# Changing an antibody Fv against integration host factor subunit alpha

An arginine stands on a helix of this target, with hydrophobic residues to one side and acidic ones to the other. The protein is integration host factor subunit alpha from Alphaproteobacteria, part of a DNA-bending dimer, and the binder is an antibody Fv. All structures and binding effects here are computed, so experiments might show something different.

Target: MRKGTLTRAGLAREIFEQLGVSQQLASTLVDRVFEEIAERLADGEVVRIRNFGRFILHRKGMRLGRNPNTQVEAVIKPRRVVSFRSSNNLKRRVNSAPRGK

Starting Fv: VH: QVHLVQSGSELKKPGASVKVSCKASGYIFLILFIKWVRQAPGQGLEWMGWILALFEMEAYAQGFTGRFVFSLDTSVDTAFLEISSLKTEDTGIYYCATDILSPNAKSPSSEEKKEVWGRGTLVTVSS VL: QSVLTQPPSASGTPGQSVNISCSGSSSNIGAYDVYWYQQLPGTAPKLLIYRNNQRPSGVPDRFSGSKSDTSASLAISGLRSEDEADYYCATRARGTSSVLFGGGTKLTVL

Predicted structure:
Amino acid sequence: MRKGTLTRAGLAREIFEQLGVSQQLASTLVDRVFEEIAERLADGEVVRIRNFGRFILHRKGMRLGRNPNTQVEAVIKPRRVVSFRSSNNLKRRVNSAPRGK
Amino acid sequence: QVHLVQSGSELKKPGASVKVSCKASGYIFLILFIKWVRQAPGQGLEWMGWILALFEMEAYAQGFTGRFVFSLDTSVDTAFLEISSLKTEDTGIYYCATDILSPNAKSPSSEEKKEVWGRGTLVTVSS
Amino acid sequence: QSVLTQPPSASGTPGQSVNISCSGSSSNIGAYDVYWYQQLPGTAPKLLIYRNNQRPSGVPDRFSGSKSDTSASLAISGLRSEDEADYYCATRARGTSSVLFGGGTKLTVL
């Protein structure tokens, strides 16, 4: 088991190893999953992963901000941001896991 | 070959619930994107959303985020659509469909498009 | 009615060609790929054209698709009686979360 950061390549390797599909198909699936998440969110949809959490899109309203480099105040236009909301199941798992894992 | 077998017709009263099934065979169920499509009588087609078993991921099209719930039973390779608090305007044929991933694709945008459709489940909601 | 506008009907005689139009806008057809579906009477839809002009395996080459600006067209050459069906265009649109279908065109082969 590799330690460190899990990547797209790492996910594809696990799918290949666990499901026995080809490495090419595993990579295609991982790419398709992230493409679907991105496309659904760009269209204003919610993406849910059961017992893990969901990606949601919400608008930030117009507000007054300040450029940290120039100190000039400016209107920050409305924009959409992506948030992740953990499920209760994930929150419980994270809070009961050994530290450093 | 991939096949999608849907449950039989349903006759319901307003306020009831219905659960339509879509059993897949001929491919690894975990990696099928199961999509749902509605067709009201004499009307066109409407995409409702999709579900993917591998990560239990789902997304609903606008207008289908309330009374419509997708679910799965991976022990029998079956996807479900549940509609609660049925209304007469929910009458229609409900199709499941799936995209088959191509192992030859260099990227998602160059992927060969393969779709398989179930035959549809007629749901009739009347007083 | 439907955001994607199709003629409600079209007709032709065996051996002729027919075109079925699909009119949209810069926010849908102008921005996204167009798909075409054939629905024979009493059956599920079948994917006929994807990514504007590509055919799935098993779809005869007498079916072809094209797209220009904010419109798309399905062409059927060498028309046959078994081509009598409803034909739907489909695409995505900015600011909506759904695939949009046209209202459908009933093709009659006389």
């Amino acid at each position: 088991m590799r330690k460190g950061t899990l990547t797209r390549a790492g996910l594809a390797r696990e799918i290949f190893e666990q499901l026995g599909v080809s490495q090419q198909l595993a990579s295609t699936l991982v790419d398709r999953v992230f493409e679907e998440i991105a496309e659904r969110l760009a269209d204003g949809e919610v993406v849910r992963i059961r017992n893990f959490g969901r990606f949601i899109l919400h608008r930030k309203g117009m507000r007054l901000g300040r450029n940290p480099n120039t100190q000039v105040e400016a209107v920050i236009k409305p924009r959409r941001v992506v948030s992740f909301r953990s499920s209760n199941n994930l929150k419980r798992r994270v809070n009961s896991a050994p530290r450093g894992k | 070959q991939v096949h999608l077998v849907q449950s039989g017709s349903e006759l319901k009263k307003p306020g009831a619930s219905v659960k339509v099934s879509c059993k897949a065979s001929g491919y690894i169920f975990l990696i099928l994107f199961i999509k749902w499509v509605r067709q009201a009588p004499g009307q066109g087609l409407e995409w409702m959303g999709w579900i993917l078993a591998l990560f239990e991921m789902e997304a609903y099209a606008q207008g289908f985020t309330g009374r419509f719930v997708f679910s799965l039973d991976t022990s029998v390779d079956t996807a479900f659509l549940e509609i609660s608090s049925l209304k007469t305007e929910d009458t229609g044929i409900y199709y499941c469909a799936t995209d088959i991933l191509s192992p030859n694709a260099k990227s998602p945008s160059s992927e060969e498009k393969k779709e398989v459709w179930g035959r549809g489940t007629l749901v009739t909601v009347s007083s | 009615q439907s955001v994607l506008t199709q003629p409600p009907s079209a007709s032709g005689t065996p051996g002729q060609s027919v075109n079925i139009s699909c009119s949209g806008s810069s926010s849908n057809i102008g921005a996204y790929d167009v798909y075409w579906y054939q629905q024979l009477p009493g059956t599920a839809p079948k994917l006929l054209i994807y990514r504007n002009n590509q055919r799935p395996s098993g779809v005869p080459d007498r079916f072809s698709g094209s797209k220009s600006d904010t419109s798309a067209s399905l062409a059927i050459s060498g028309l046959r009686s078994e081509d009598e069906a409803d034909y739907y265009c489909a695409t995505r649109a900015r600011g909506t979360s759904s695939v949009l279908f046209g209202g459908g065109t009933k093709l009659t082969v006389l």

The prefixes H: and L: mark the binder's heavy and light chains, numbered sequentially rather than by an antibody scheme. Target residues have no prefix. The arginine is Arg32, and it begins in a salt bridge with H:Asp99. Each design is built on and compared with the baseline, the best design up to that point.

## Design 1: H:Y27H, H:L52R, H:P103L, L:S98R

Against the baseline, this variant is predicted to lose heavily on affinity. It has no reliable pose, so its contacts cannot be read. In the baseline, the H:Pro103 backbone hydrogen-bonds to Gln24, H:Tyr27 grazes Leu25, H:Leu52 grazes Val33, and L:Ser98 has no lasting contact. A charge beside Val33 could be costly, but the four changes cannot be separated.

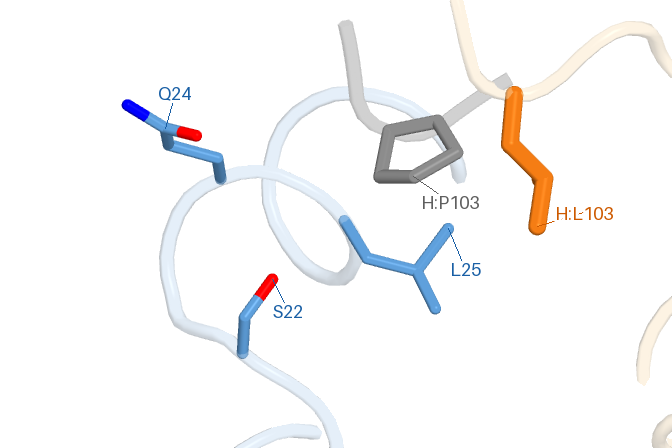
H:P103L near Ser22, Gln24 and Leu25, with the old side chain in gray, the new one in orange and target residues in blue. In every panel, a dashed line is a polar contact in that particular model; a bond that most other predictions lack is treated as absent in the text.

## Design 2: H:E56Y, H:L101P, H:N104G, H:A105M

With these changes, affinity will probably stay put. H:Tyr56 keeps the glutamate's packing and backbone hydrogen bond with Arg50, a bond that needs no particular side chain. H:Pro101 retains Leu29 but gives up Leu25 and Arg32, while H:Ile31 loses Leu25 and H:Leu54 loses Leu29. Positions 104 and 105 shift from Gln24 toward Thr28, where a new hydrogen bond from the H:Gly104 backbone may offset the losses. The baseline stays.

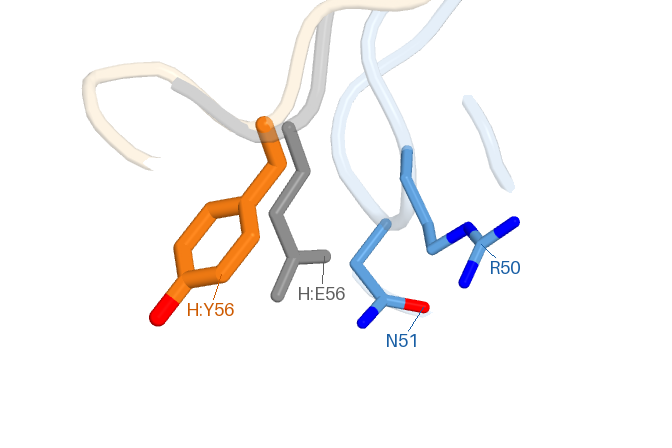
H:E56Y beside Arg50 and Asn51.

## Design 3: H:F55L

Due to H:F55L, the modelled interaction is reinforced. Both side chains rest against Val33, so the contacts alone do not explain the gain. Leucine may fit this hydrophobic spot more easily than a broad, rigid ring. This becomes the baseline.

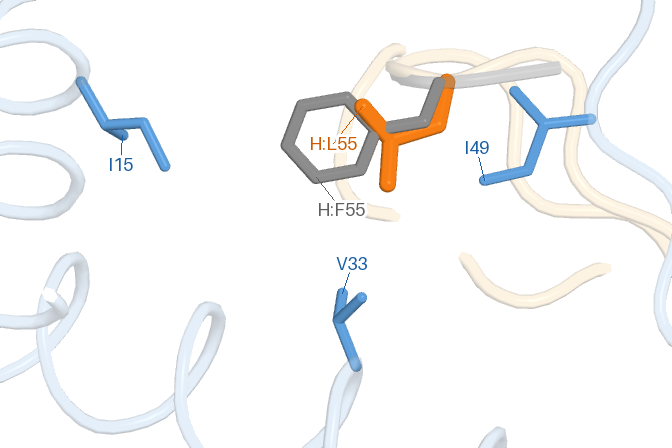
H:F55L with Ile15, Val33 and Ile49.

## Design 4: H:L52V

The H:L52V variant falls far behind the baseline on predicted affinity. No dependable pose emerges, although H:Leu52 only brushes Val33. The leucine may support the shape of CDR-H2 in a way that a shorter, beta-branched residue cannot. That would also fit design 1, which puts arginine here. Leucine stays.

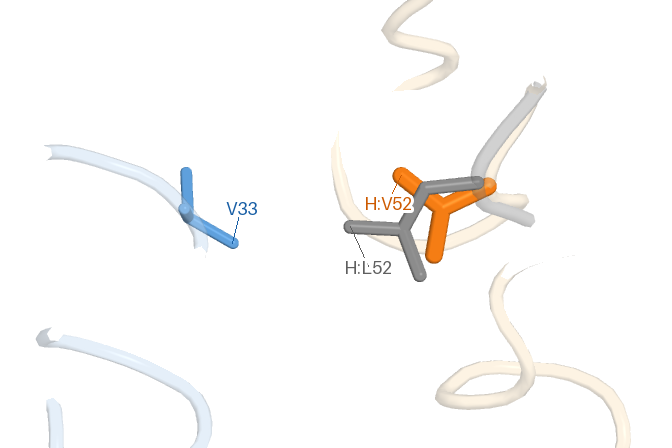
H:L52V next to Val33.

## Design 5: H:I31V, H:L54Y, H:D99W

With these three changes, affinity will probably drop sharply, and the complex cannot be placed with confidence. In the baseline, H:Ile31 covers Leu25 and Leu29, H:Leu54 meets Ile15, and H:Asp99 pairs with Arg32. Tryptophan cannot form that salt bridge, valine has less reach and tyrosine needs more room. Any of these could contribute, and none is kept.

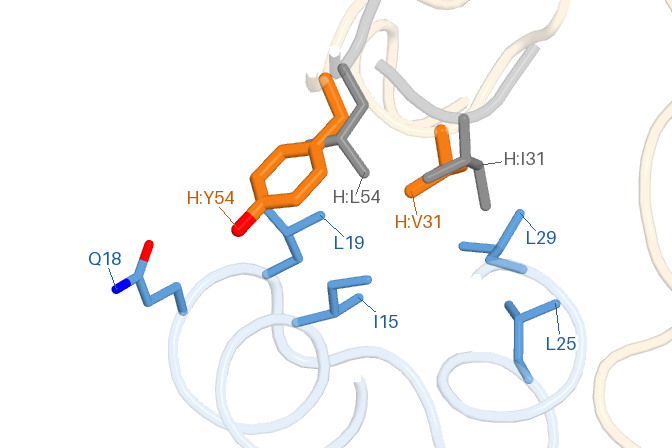
H:I31V and H:L54Y near Ile15, Leu19, Leu25 and Leu29.

## Design 6: L:G95F, L:T96N, L:V99N

These CDR-L3 changes are predicted to strengthen the interaction. L:Gly95 only skims Asp43, whereas phenylalanine also reaches lightly to Ala42 and Arg80. L:Asn96 stays near Asp43 but loses the threonine's faint contact with Glu45, and position 99 remains off the target. L:Ser97 stops packing against Arg40. The ring's added surface may help, though it is not tested alone. All three enter the baseline.

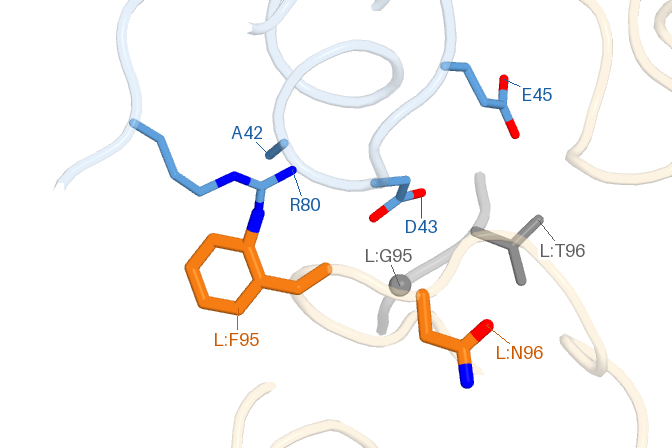
L:G95F and L:T96N beside Ala42, Asp43, Glu45 and Arg80.

## Design 7: H:Y27L

Against the baseline, the H:Y27L variant loses on computed affinity. The tyrosine's light touch on Leu25 disappears, and H:Leu30 gains contact with Leu19. That exchange does not obviously explain a loss, so the ring may matter for the shape of CDR-H1. Tyrosine stays.

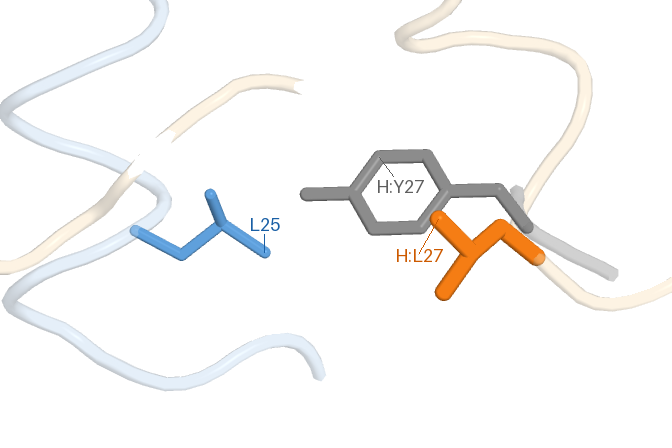
H:Y27L near Leu25.

## Design 8: L:S97A

With L:S97A, affinity is expected to hold level. Serine sits loosely by Asp43 and Glu45 in this baseline, and alanine settles against Glu45. The hydroxyl appears dispensable at this stage, but the baseline is unchanged.

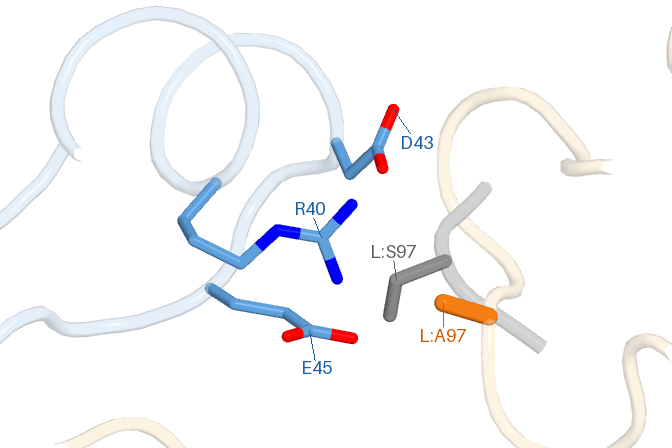
L:S97A with Arg40, Asp43 and Glu45.

## Design 9: H:M57Y, L:A93Y, L:F95S

These changes severely undermine the modelled interaction, leaving no trustworthy pose. Baseline H:Met57 nestles among Val33, Ile37, Val47 and Ile49, where a flexible chain plausibly fits better than a stiff phenol. L:Ala93 and L:Phe95 make only glancing contacts around Asp43. The methionine is the natural suspect, though it is not isolated. All three are dropped.

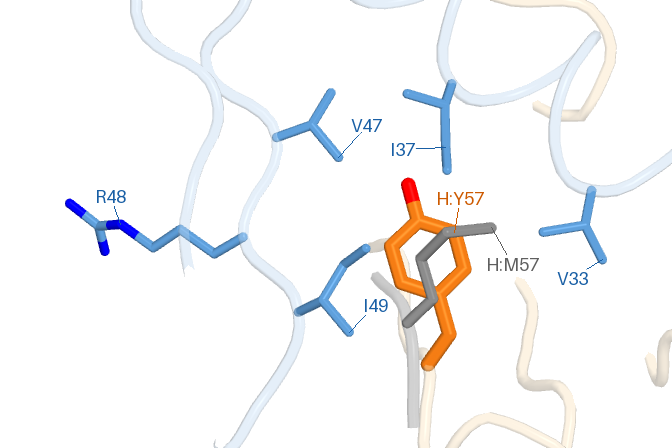
H:M57Y among Val33, Ile37, Val47, Arg48 and Ile49.

## Design 10: H:I28N, H:E111R

This variant beats the baseline on predicted affinity. H:Ile28 grazes Val21, and asparagine grazes both Val21 and Leu19. H:Arg111 just reaches Thr28, where glutamate had no stable contact. Such marginal contacts do not explain the gain or show which change supplies it. Both carry forward.

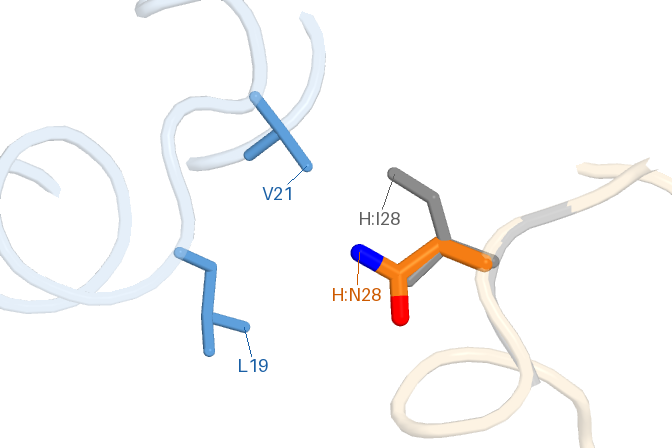
H:I28N near Leu19 and Val21.

## Design 11: H:A53P, H:D99E, H:S110N, L:Q54K

With this set, affinity will probably increase. H:Glu99 keeps the salt bridge to Arg32, and its extra methylene may allow a better geometry. The other three positions have no persistent target contact before or after, although proline could stiffen CDR-H2. The credit cannot be divided, and all four join the baseline.

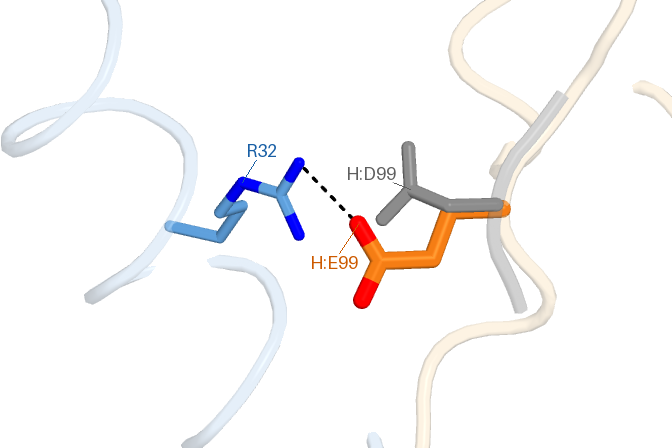
H:D99E facing Arg32.

## Design 12: H:I31V, L:F95M, L:S97A

These changes weaken the predicted interaction. H:Val31 keeps Leu29 but no longer reaches Leu25. L:Phe95 by now lies against Arg80, a contact that methionine loses. L:Ser97 now has a backbone hydrogen bond with Asp43 and sits snugly by Asp43 and Glu45, while alanine only skims them. Since L:S97A alone was neutral on an earlier baseline, the other two changes may matter more. None is kept.

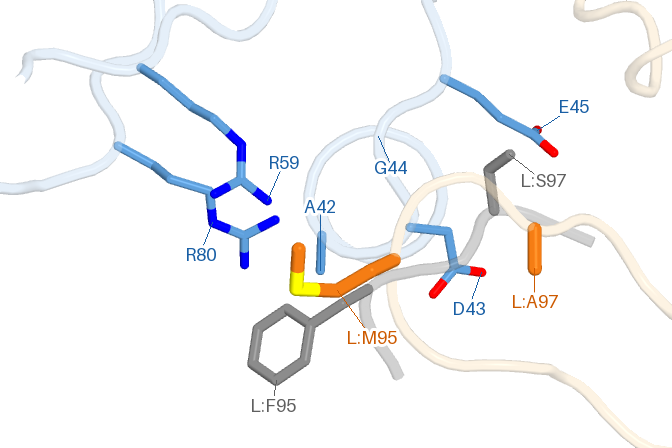
L:F95M and L:S97A near Asp43, Glu45 and Arg80.

## Design 13: H:L30D, H:N104D, L:S97V

Against the baseline, this variant loses on modelled affinity. H:Asp30 largely gives up the leucine's hydrophobic contact with Leu19. H:Asp104 loses the packing and backbone hydrogen bond that asparagine makes with Thr28. L:Val97 loses the bond to Asp43 and the contact with Glu45, perhaps because branching crowds the loop. Three regions loosen together, and the baseline stands.

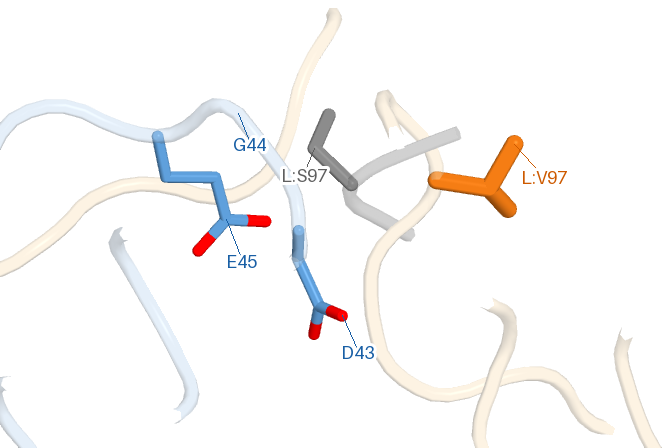
L:S97V beside Asp43, Gly44 and Glu45.

## Design 14: H:L55T, H:S102R, L:S97D

With these changes, affinity will probably decrease steeply. H:Thr55 leaves Val33 and only brushes Ile49, while H:Arg102 grazes Thr28 as serine does. L:Asp97 loses the hold on Asp43 and is left just touching Glu45, plausibly repelled by both acids. Elsewhere, H:Phe33 loses Val33, L:Phe95 loses Arg80, and L:Arg92 loses its hydrogen bond to the Glu39 backbone. The set is dropped.

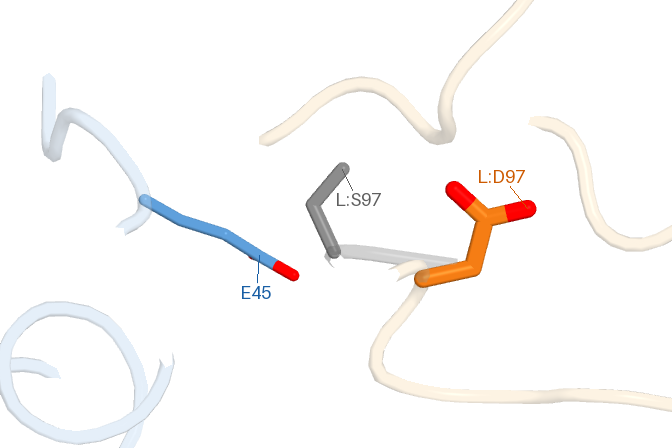
L:S97D near Glu45, with the old binder superimposed on the new pose.

## Design 15: H:S102N

H:S102N leaves the computed interaction essentially undisturbed. Serine makes a faint contact with Thr28 and asparagine makes no regular one, suggesting that the contact is worth little. The baseline keeps serine.

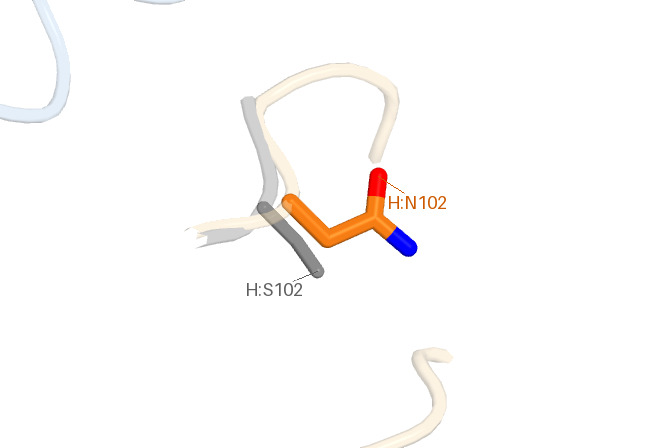
H:S102N, with no target residue close enough to draw.

## Design 16: H:I31V, H:E56Q, H:M57Y, H:N104T

This variant trails the baseline badly on predicted affinity. H:Tyr57 loses the methionine's hydrophobic seat and only skims Arg40, Val47 and Arg48. H:Gln56 loses the backbone bond to Arg50, H:Val31 loses Leu25, and H:Thr104 loses Thr28. H:Phe33 also comes away from Val33 and Glu36, and H:Trp50 from Arg40. Both designs containing H:M57Y fare very poorly, which suggests that the ring displaces CDR-H2, though neither tests it alone. Nothing carries forward.

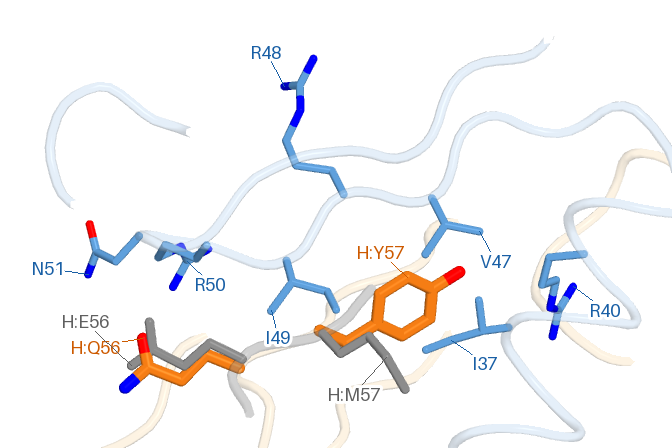
H:M57Y and H:E56Q near Ile37, Arg40, Val47, Arg48 and Arg50.

## Design 17: H:L101R, L:F95M

With this pair, affinity is expected to fall sharply. H:Arg101 abandons Leu25 and Leu29 and puts a positive charge against Arg32. H:Pro103 also loses Leu25, and L:Met95 again misses Arg80. Nonpolar proline was tolerated at 101 within design 2, so charge repulsion is a plausible contributor here. The baseline stays.

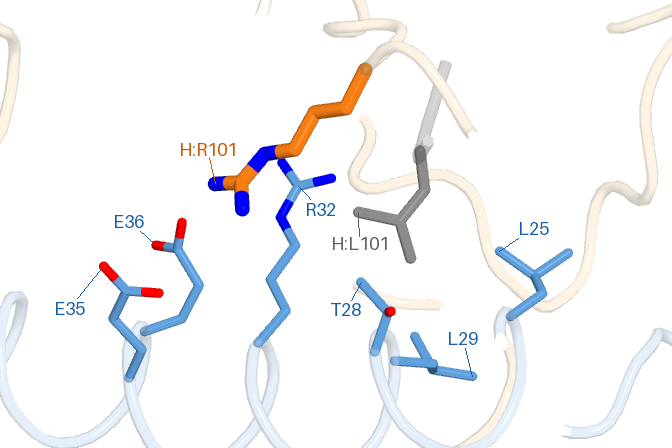
H:L101R among Leu25, Thr28, Leu29, Arg32 and Glu36.

## Design 18: H:S102D

Due to H:S102D, the predicted interaction neither gains nor loses appreciably. Aspartate brushes Thr28 just as serine does. As with asparagine, a small polar side chain seems to make little difference at this peripheral position. Serine stays.

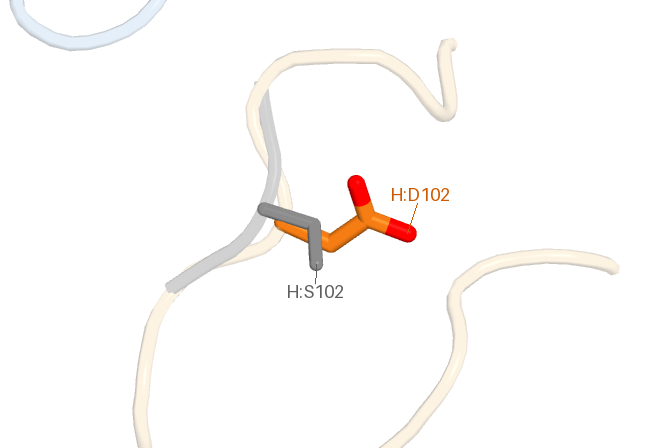
H:S102D, with no target residue near enough to show.

## The resulting Fv

Design 11 is the best overall, with a confidently modelled interface and far stronger predicted binding than the start. It carries H:I28N, H:A53P, H:F55L, H:D99E, H:S110N, H:E111R, L:Q54K, L:G95F, L:T96N and L:V99N.

Final Fv: VH: QVHLVQSGSELKKPGASVKVSCKASGYNFLILFIKWVRQAPGQGLEWMGWILPLLEMEAYAQGFTGRFVFSLDTSVDTAFLEISSLKTEDTGIYYCATEILSPNAKSPSNREKKEVWGRGTLVTVSS VL: QSVLTQPPSASGTPGQSVNISCSGSSSNIGAYDVYWYQQLPGTAPKLLIYRNNKRPSGVPDRFSGSKSDTSASLAISGLRSEDEADYYCATRARFNSSNLFGGGTKLTVL

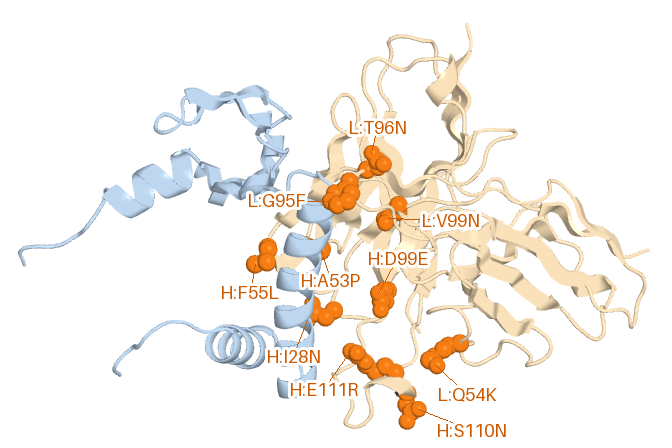
The final complex, with the target in pale blue, the binder in pale orange and side chains that differ from the start as orange spheres.

## What this target wants

The predictions favor aliphatic side chains over the target's hydrophobic face. H:Leu30 and H:Leu54 cover Leu19 and Ile15, H:Ile31 and H:Leu101 cover Leu25 and Leu29, and H:Leu55 meets Val33. Flexible H:Met57 sits among Val33, Ile37, Val47 and Ile49. Single changes support leucine at H:55 and H:52 and tyrosine at H:27, the last two despite little direct contact.

Around that face, the favored models pair an acid at H:99 with Arg32 and lay H:Phe33 and H:Trp50 along the helix from Arg32 to Arg40. H:Glu56 and H:Glu58 make backbone bonds with Arg50 and Arg48, and H:Asn104 holds Thr28. On the light chain, L:Arg92 pairs with Glu39 and Asp43, L:Phe95 rests on Arg80, and a small residue at L:97 fits beside Asp43 and Glu45. H:102 accepts serine, asparagine or aspartate.

The predictions disfavor a positive charge at H:101, an acid or branched residue at L:97, tyrosine at H:57, valine at H:31 and polar replacements on the hydrophobic face. These warnings come from combined changes, so each is less certain than the single-change results.